Nanobody mutants against a Solanoideae FBD domain-containing protein

The target was an FBD domain-containing protein from Solanoideae, possibly a single domain of it: MILIIVFSSKLLSARIVPNGQPSTLNCLWHLYLDVNFSKMGQISNVLQLIESSPNLRKLRISVHHHGTSDNAEAILKYLDTPSCLEQPLDKLEHVAINSFSSSKTELLFVKLLLSHTPSLLKMCIDQLADIDVDIALELMRFPRASPRAELFYSRITL

The starting nanobody, numbered sequentially along the chain, was: QVQLVESGGGSVQAGGSLRLSCAASGNTSSIKVLGWFRQAPGKEREGVAALSSSGGSTYYADSVKGRFTVSLDNAKNTVYLQMNSLKPEDTALYYCAAMALRPSSRSKRREYTGYWGQGTQVTVSA

All structures and binding effects described here were computed, and none was measured.

The first mutant combined Tyr112Leu, Thr113His and Gly114Asp in CDR3. Tyr112 had rested on target Ile131 and paired backbones with Tyr153, Thr113 had contacted target Leu151 and Phe152, and Gly114 had grazed Leu151. Computed binding went up, and this became the parent sequence. Leu112 kept the old contacts and added packing on target Tyr153, while His113 lay against Glu150 and Phe152. Asp114 formed a salt bridge with target Arg144 and paired backbones with Leu151. The charge pair and longer strand pairing plausibly helped, though no mutation was tested alone.

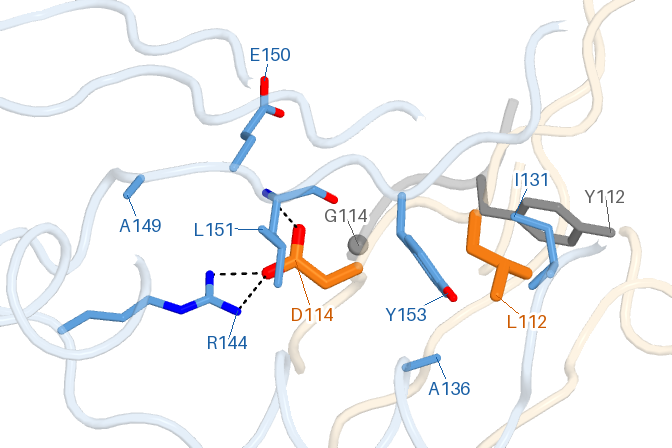
Tyr112Leu and Gly114Asp near target Ile131, Arg144, Leu151 and Tyr153, with old side chains gray, new ones orange and target residues blue. In every panel, a dashed line is a polar contact in that particular model; a bond that most other predictions lack is treated as absent in the text.

Arg102Phe, Lys108Ile and Leu112Tyr were tried together in CDR3. Arg102 had packed on target Phe152, Lys108 had hydrogen-bonded through its backbone to Thr157, and Leu112 had contacted Ile131 and Tyr153. The result was a large predicted loss, and the parent sequence was kept. No reliable complex emerged. Tyr112 had been tolerated in the starting design, so its return was not an obvious explanation.

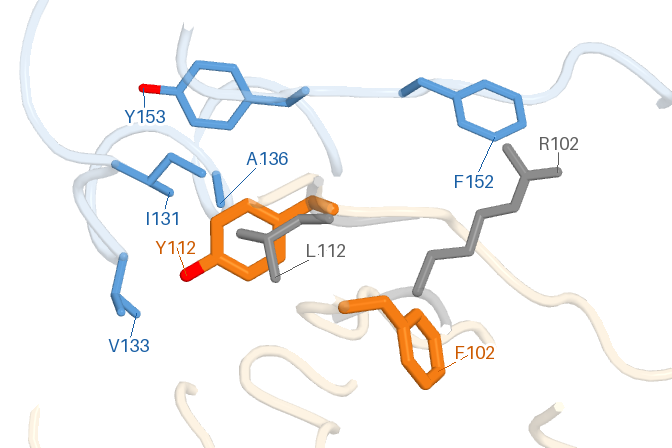
Leu112Tyr and Arg102Phe with target Ile131, Phe152 and Tyr153.

Another mutant joined Tyr59Trp in CDR2 with Met99Ala and Arg102Ile in CDR3. Tyr59 had lain on the target helix at Leu137 and Arg141, Met99 on Ala136, Met140 and Leu151, and Arg102 on Phe152. It ranked far worse and was dropped. Its position on the target was uncertain. Alanine may have left a gap where methionine bridged the target's helix and strand, but the other mutations could also have been responsible.

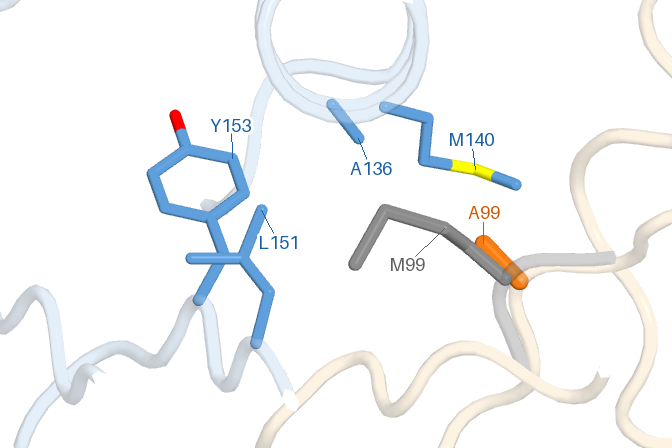
Met99Ala with target Ala136, Met140, Leu151 and Tyr153.

Leu51Ile in CDR2 was paired with Met99Leu. Leu51 had only brushed target Leu137, whereas Met99 had packed among Ala136, Met140 and Leu151. Computed binding fell sharply, so neither was retained. The model could not place this mutant with confidence. Leucine, like alanine, lacks methionine's flexible reach, which may have mattered here, although Leu51Ile could instead have disturbed the nanobody's own packing.

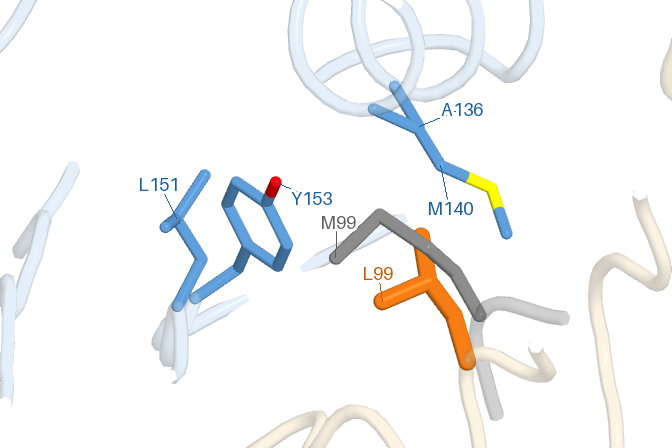
Met99Leu with target Ala136, Met140, Leu151 and Tyr153.

Next came Ser52Gly and Tyr59Ala in CDR2, with Asp114Phe. Ser52 had grazed target Val133, Tyr59 had covered Leu137 and Arg141, and Asp114 had held Arg144 and Leu151. This was a much poorer predicted binder and was set aside. No dependable pose was found. Removing both an aromatic ring from the helix contact and the charge partner of target Arg144 offered possible causes.

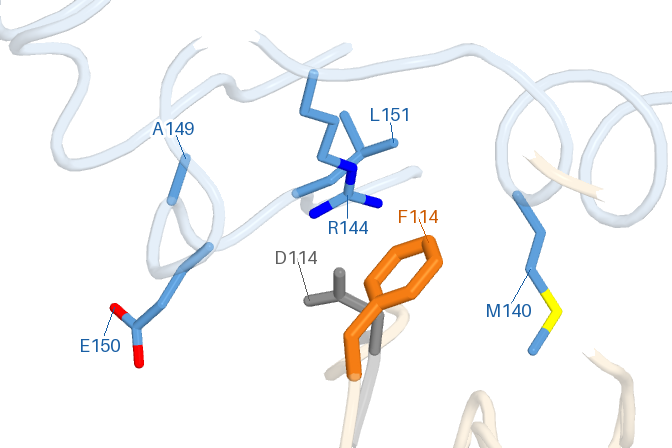
Asp114Phe with target Met140, Arg144, Glu150 and Leu151.

Asp114Phe was then made alone, replacing the residue that had formed the salt bridge to target Arg144 and hydrogen-bonded to Leu151. It ranked far worse, and Asp114 stayed. The complex was again unresolved, so this mutation could by itself account for the previous result. Since glycine had allowed a pose in the starting design, the ring's bulk probably mattered as well as the missing charge.

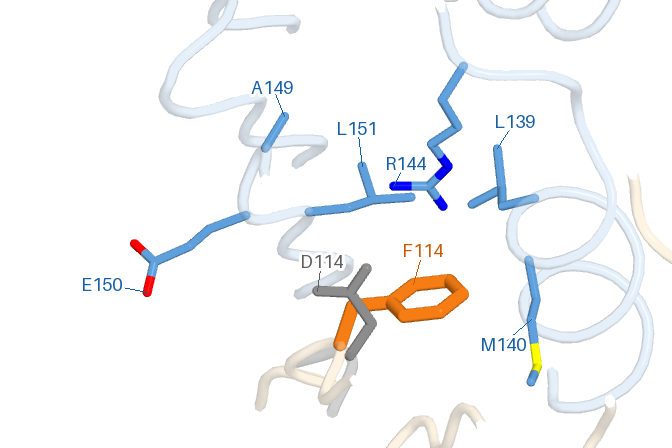
Asp114Phe with target Leu139, Met140, Arg144 and Leu151.

Lys32Thr in CDR1 was combined with His113Trp. Lys32 had made slight contact with target Val133, and His113 had packed on Glu150 and Phe152. A large predicted loss followed, leaving the parent sequence unchanged. There was no trustworthy pose to inspect. Tryptophan may have been too large for a position where threonine and histidine fitted, but its effect was not separated from that of Lys32Thr.

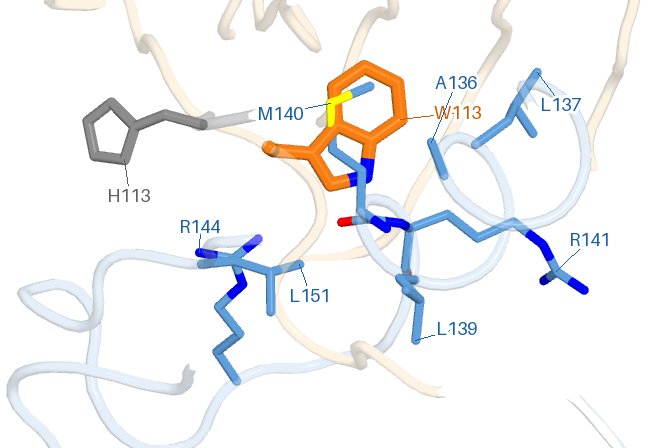
His113Trp, with the mutant laid onto the parent's pose, and target residues including Met140, Arg144 and Leu151.

The single mutation Glu111Gly removed a CDR3 side chain that had packed on target Phe152 and Ser154 and hydrogen-bonded to the latter. The mutant ranked better and became the parent sequence. Gly111 only skimmed the target, while binder Lys32 gained packing on Val133, Arg109 gained it on Phe152, and Leu112 lost it on Tyr153. The contacts did not clearly explain the gain. Glycine may have let the loop settle more easily along the target strand.

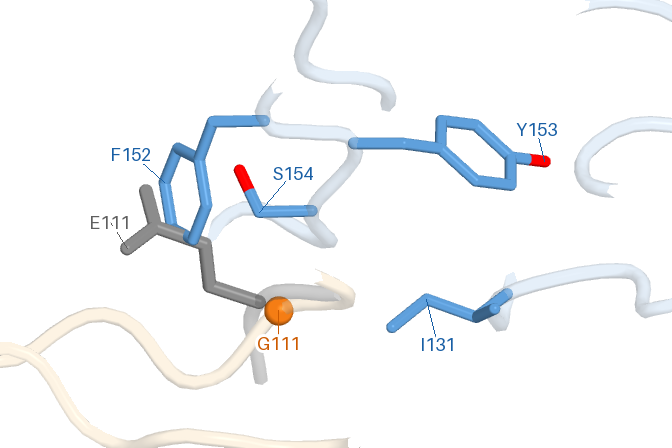
Glu111Gly with target Ile131, Phe152, Tyr153 and Ser154.

Ala50Ser in CDR2 was tested with Ala97Leu, Gly111Phe and Leu112Phe in CDR3. The alanines had lightly touched target Leu137 and Met140, respectively, Gly111 had skimmed the strand, and Leu112 had contacted Ile131 and Tyr153. Computed binding went down steeply, and the mutant was discarded. It had no well-defined pose. Crowding by the larger side chains was one possible reason.

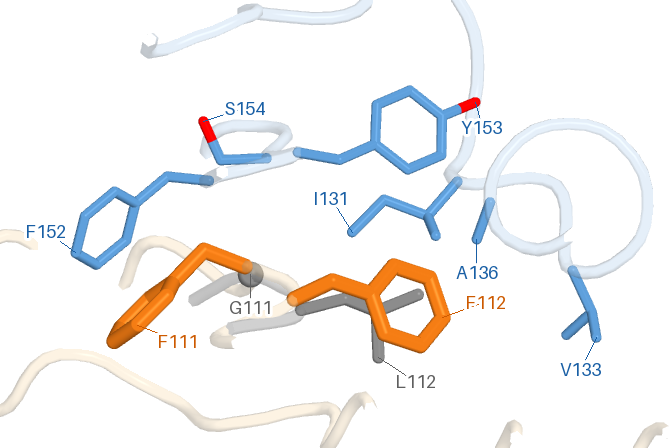
Leu112Phe and Gly111Phe with target Ile131, Phe152, Tyr153 and Ser154.

Ala98Leu and Arg110Leu changed CDR3 residues at the edge of contact, Ala98 near target Met140 and Arg110 near Ile131, Ser154 and Arg155. The pair gave a predicted gain and was carried forward. Both leucines remained just as peripheral, although binder Leu112 regained packing on target Tyr153 and a few other contacts shifted. Removing a positive charge near target Arg155 may have eased repulsion, and Leu98 may have supported the loop from within.

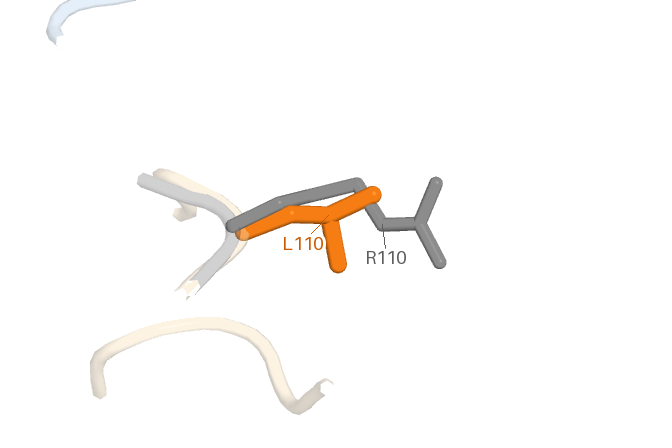
Arg110Leu, with no target residue close enough to be drawn.

Val33Ile, Ser57Leu and Ser107Thr altered all three CDRs. Val33 had packed on target Leu137 and Met140, Ser57 had hydrogen-bonded to Asp134, and Ser107 had made no lasting contact. This was a better predicted binder and became the parent sequence. Ile33 packed on target Val133, Ala136 and Leu137, Leu57 lay on Val133 and Asp134, and Thr107 stayed free. Binder Tyr59 also gained a hydrogen bond to Arg141. Fuller coverage of the helix's hydrophobic face probably outweighed the lost serine hydrogen bond.

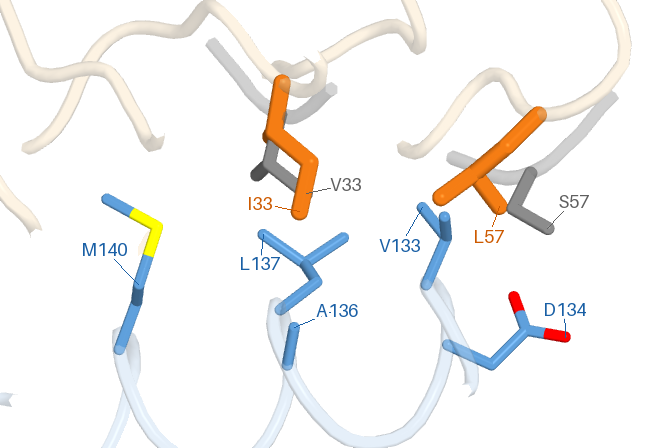
Val33Ile and Ser57Leu with target Val133, Asp134, Ala136, Leu137 and Met140.

Arg106Thr replaced a CDR3 residue that had no persistent contact with the target. Computed binding was essentially unchanged, and Arg106 was kept. Threonine made no steady contact either, suggesting that this side chain mattered little to the interface.

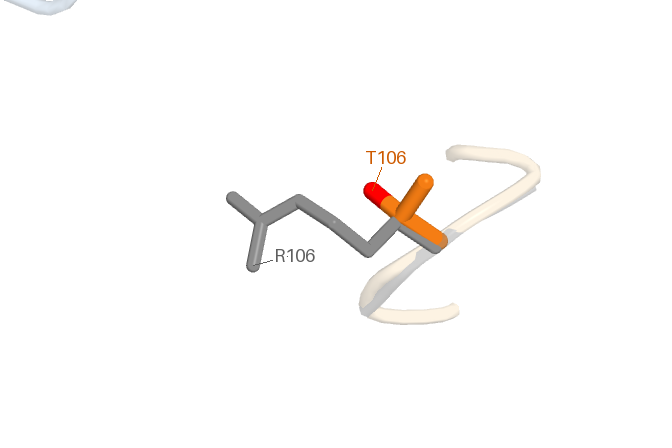
Arg106Thr, with no target residue near enough to be shown.

Ala50Lys, Leu98Tyr, Leu110Gln and Gly111Glu were introduced together. Ala50 had packed on target Leu137, while Leu98 had grazed Met140, and Leu110 and Gly111 the strand around Phe152 and Ser154. The mutant ranked far worse and was not pursued. Gln110 hydrogen-bonded to target Ile131 and Arg155, Glu111 packed on Phe152 and Ser154, and Tyr98 remained peripheral. However, Lys50 placed a positive charge beside target Arg141, and binder Phe37, Leu57 and Tyr59 each lost packing on the helix. That disruption, along with undoing the favorable Glu111Gly, probably outweighed the added strand contacts.

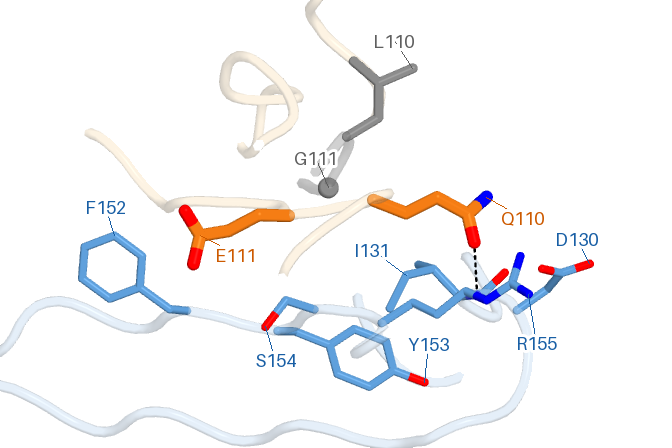
Leu110Gln and Gly111Glu, with the old binder laid onto the new pose, near target Ile131, Phe152, Ser154 and Arg155.

A further mutant carried Ile33Val, Gly111Glu, His113Val and Asp114Glu. Ile33 had packed on target Val133, Ala136 and Leu137, Gly111 had skimmed the strand, His113 had rested on Phe152, and Asp114 had engaged Arg144 and Leu151. Computed binding went down, and the parent sequence stood. Val33 no longer reached target Ala136, Glu111 packed on Ser154, and Val113 still touched Phe152. Glu114 kept the salt bridge but lost the hydrogen bonds to target Leu151, and binder Met99 also slipped off that residue. Looser strand pairing may have contributed, as may the reversions at 33 and 111.

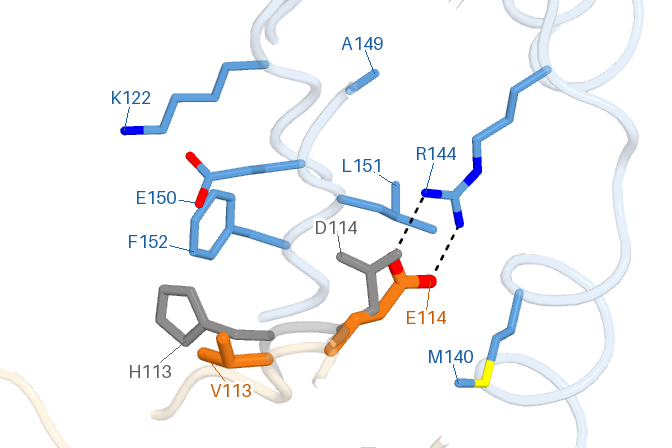
Asp114Glu and His113Val with target Met140, Arg144, Leu151 and Phe152.

Pro103Arg, Ser105Pro, Lys108Gly and Arg109Asn changed the middle of CDR3. Of the old residues, only Arg109 had made a steady contact, a salt bridge with target Asp126. The outcome was a predicted gain, and all four were kept. Asn109 packed on target Arg155 and Ile156 and hydrogen-bonded to Thr157, as did the backbone of Gly108. Arg103 just reached Thr157, and Pro105 stayed clear. Binder Leu110 now paired backbones with target Arg155, and His113 hydrogen-bonded to Glu150. The loop seemed to follow the strand more closely, which may have more than repaid the lost salt bridge.

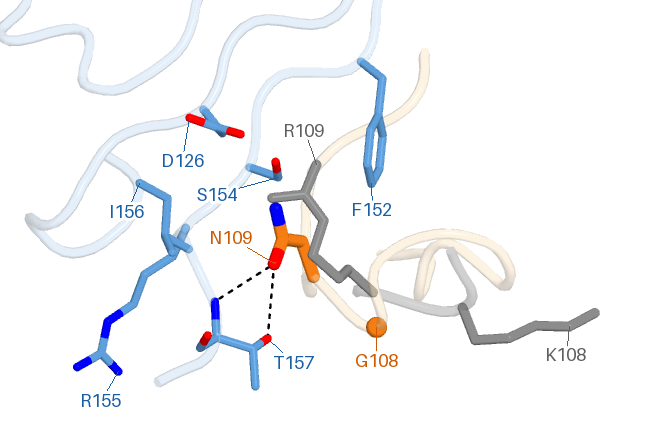
Arg109Asn and Lys108Gly with target Asp126, Arg155, Ile156 and Thr157.

That mutant was the best overall, ranking far better than the starting nanobody with a confidently predicted interface: QVQLVESGGGSVQAGGSLRLSCAASGNTSSIKILGWFRQAPGKEREGVAALSSSGGLTYYADSVKGRFTVSLDNAKNTVYLQMNSLKPEDTALYYCALMALRRSPRTGNLGLHDYWGQGTQVTVSA

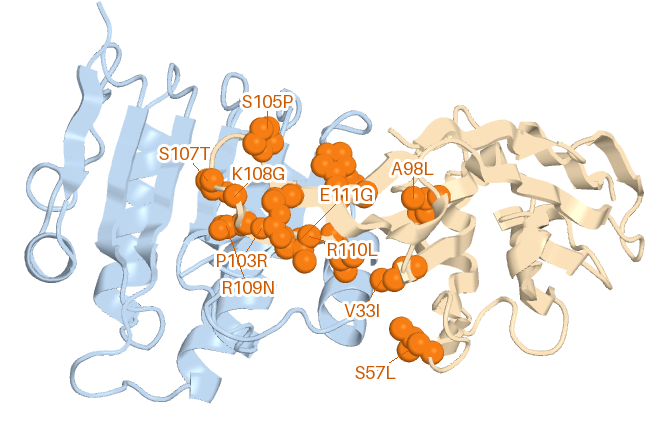
The whole final complex, with the target pale blue, the binder pale orange and side chains that differ from the start as orange spheres.

The predictions favored a binder that covered the target helix from Val133 to Arg141 with hydrophobic side chains. Binder Ile33 and Leu57 lay over the Val133 end, a small Ala50 sat on Leu137, and Tyr59 offered both packing and a hydrogen bond to Arg141. Framework Phe37 and Trp116 covered target Met140, while the long, flexible Met99 reached from the helix to Leu151.

They also favored a CDR3 that ran along the target strand, with the backbones of binder residues 110, 112 and 114 pairing with Arg155, Tyr153 and Leu151. The preferred side chains were uncharged at 110, absent at 111, aliphatic at 112, a modest polar ring at 113, and short and acidic at 114, opposite target Arg144. Gly108 and Asn109 extended the hydrogen bonding to target Thr157.

The clearest thing to avoid was phenylalanine at binder position 114. Evidence from combined mutations also argued, less firmly, against replacing Met99 or Tyr59, putting large aromatics at 111 to 113, and placing positive charge near target Arg141 or Arg155.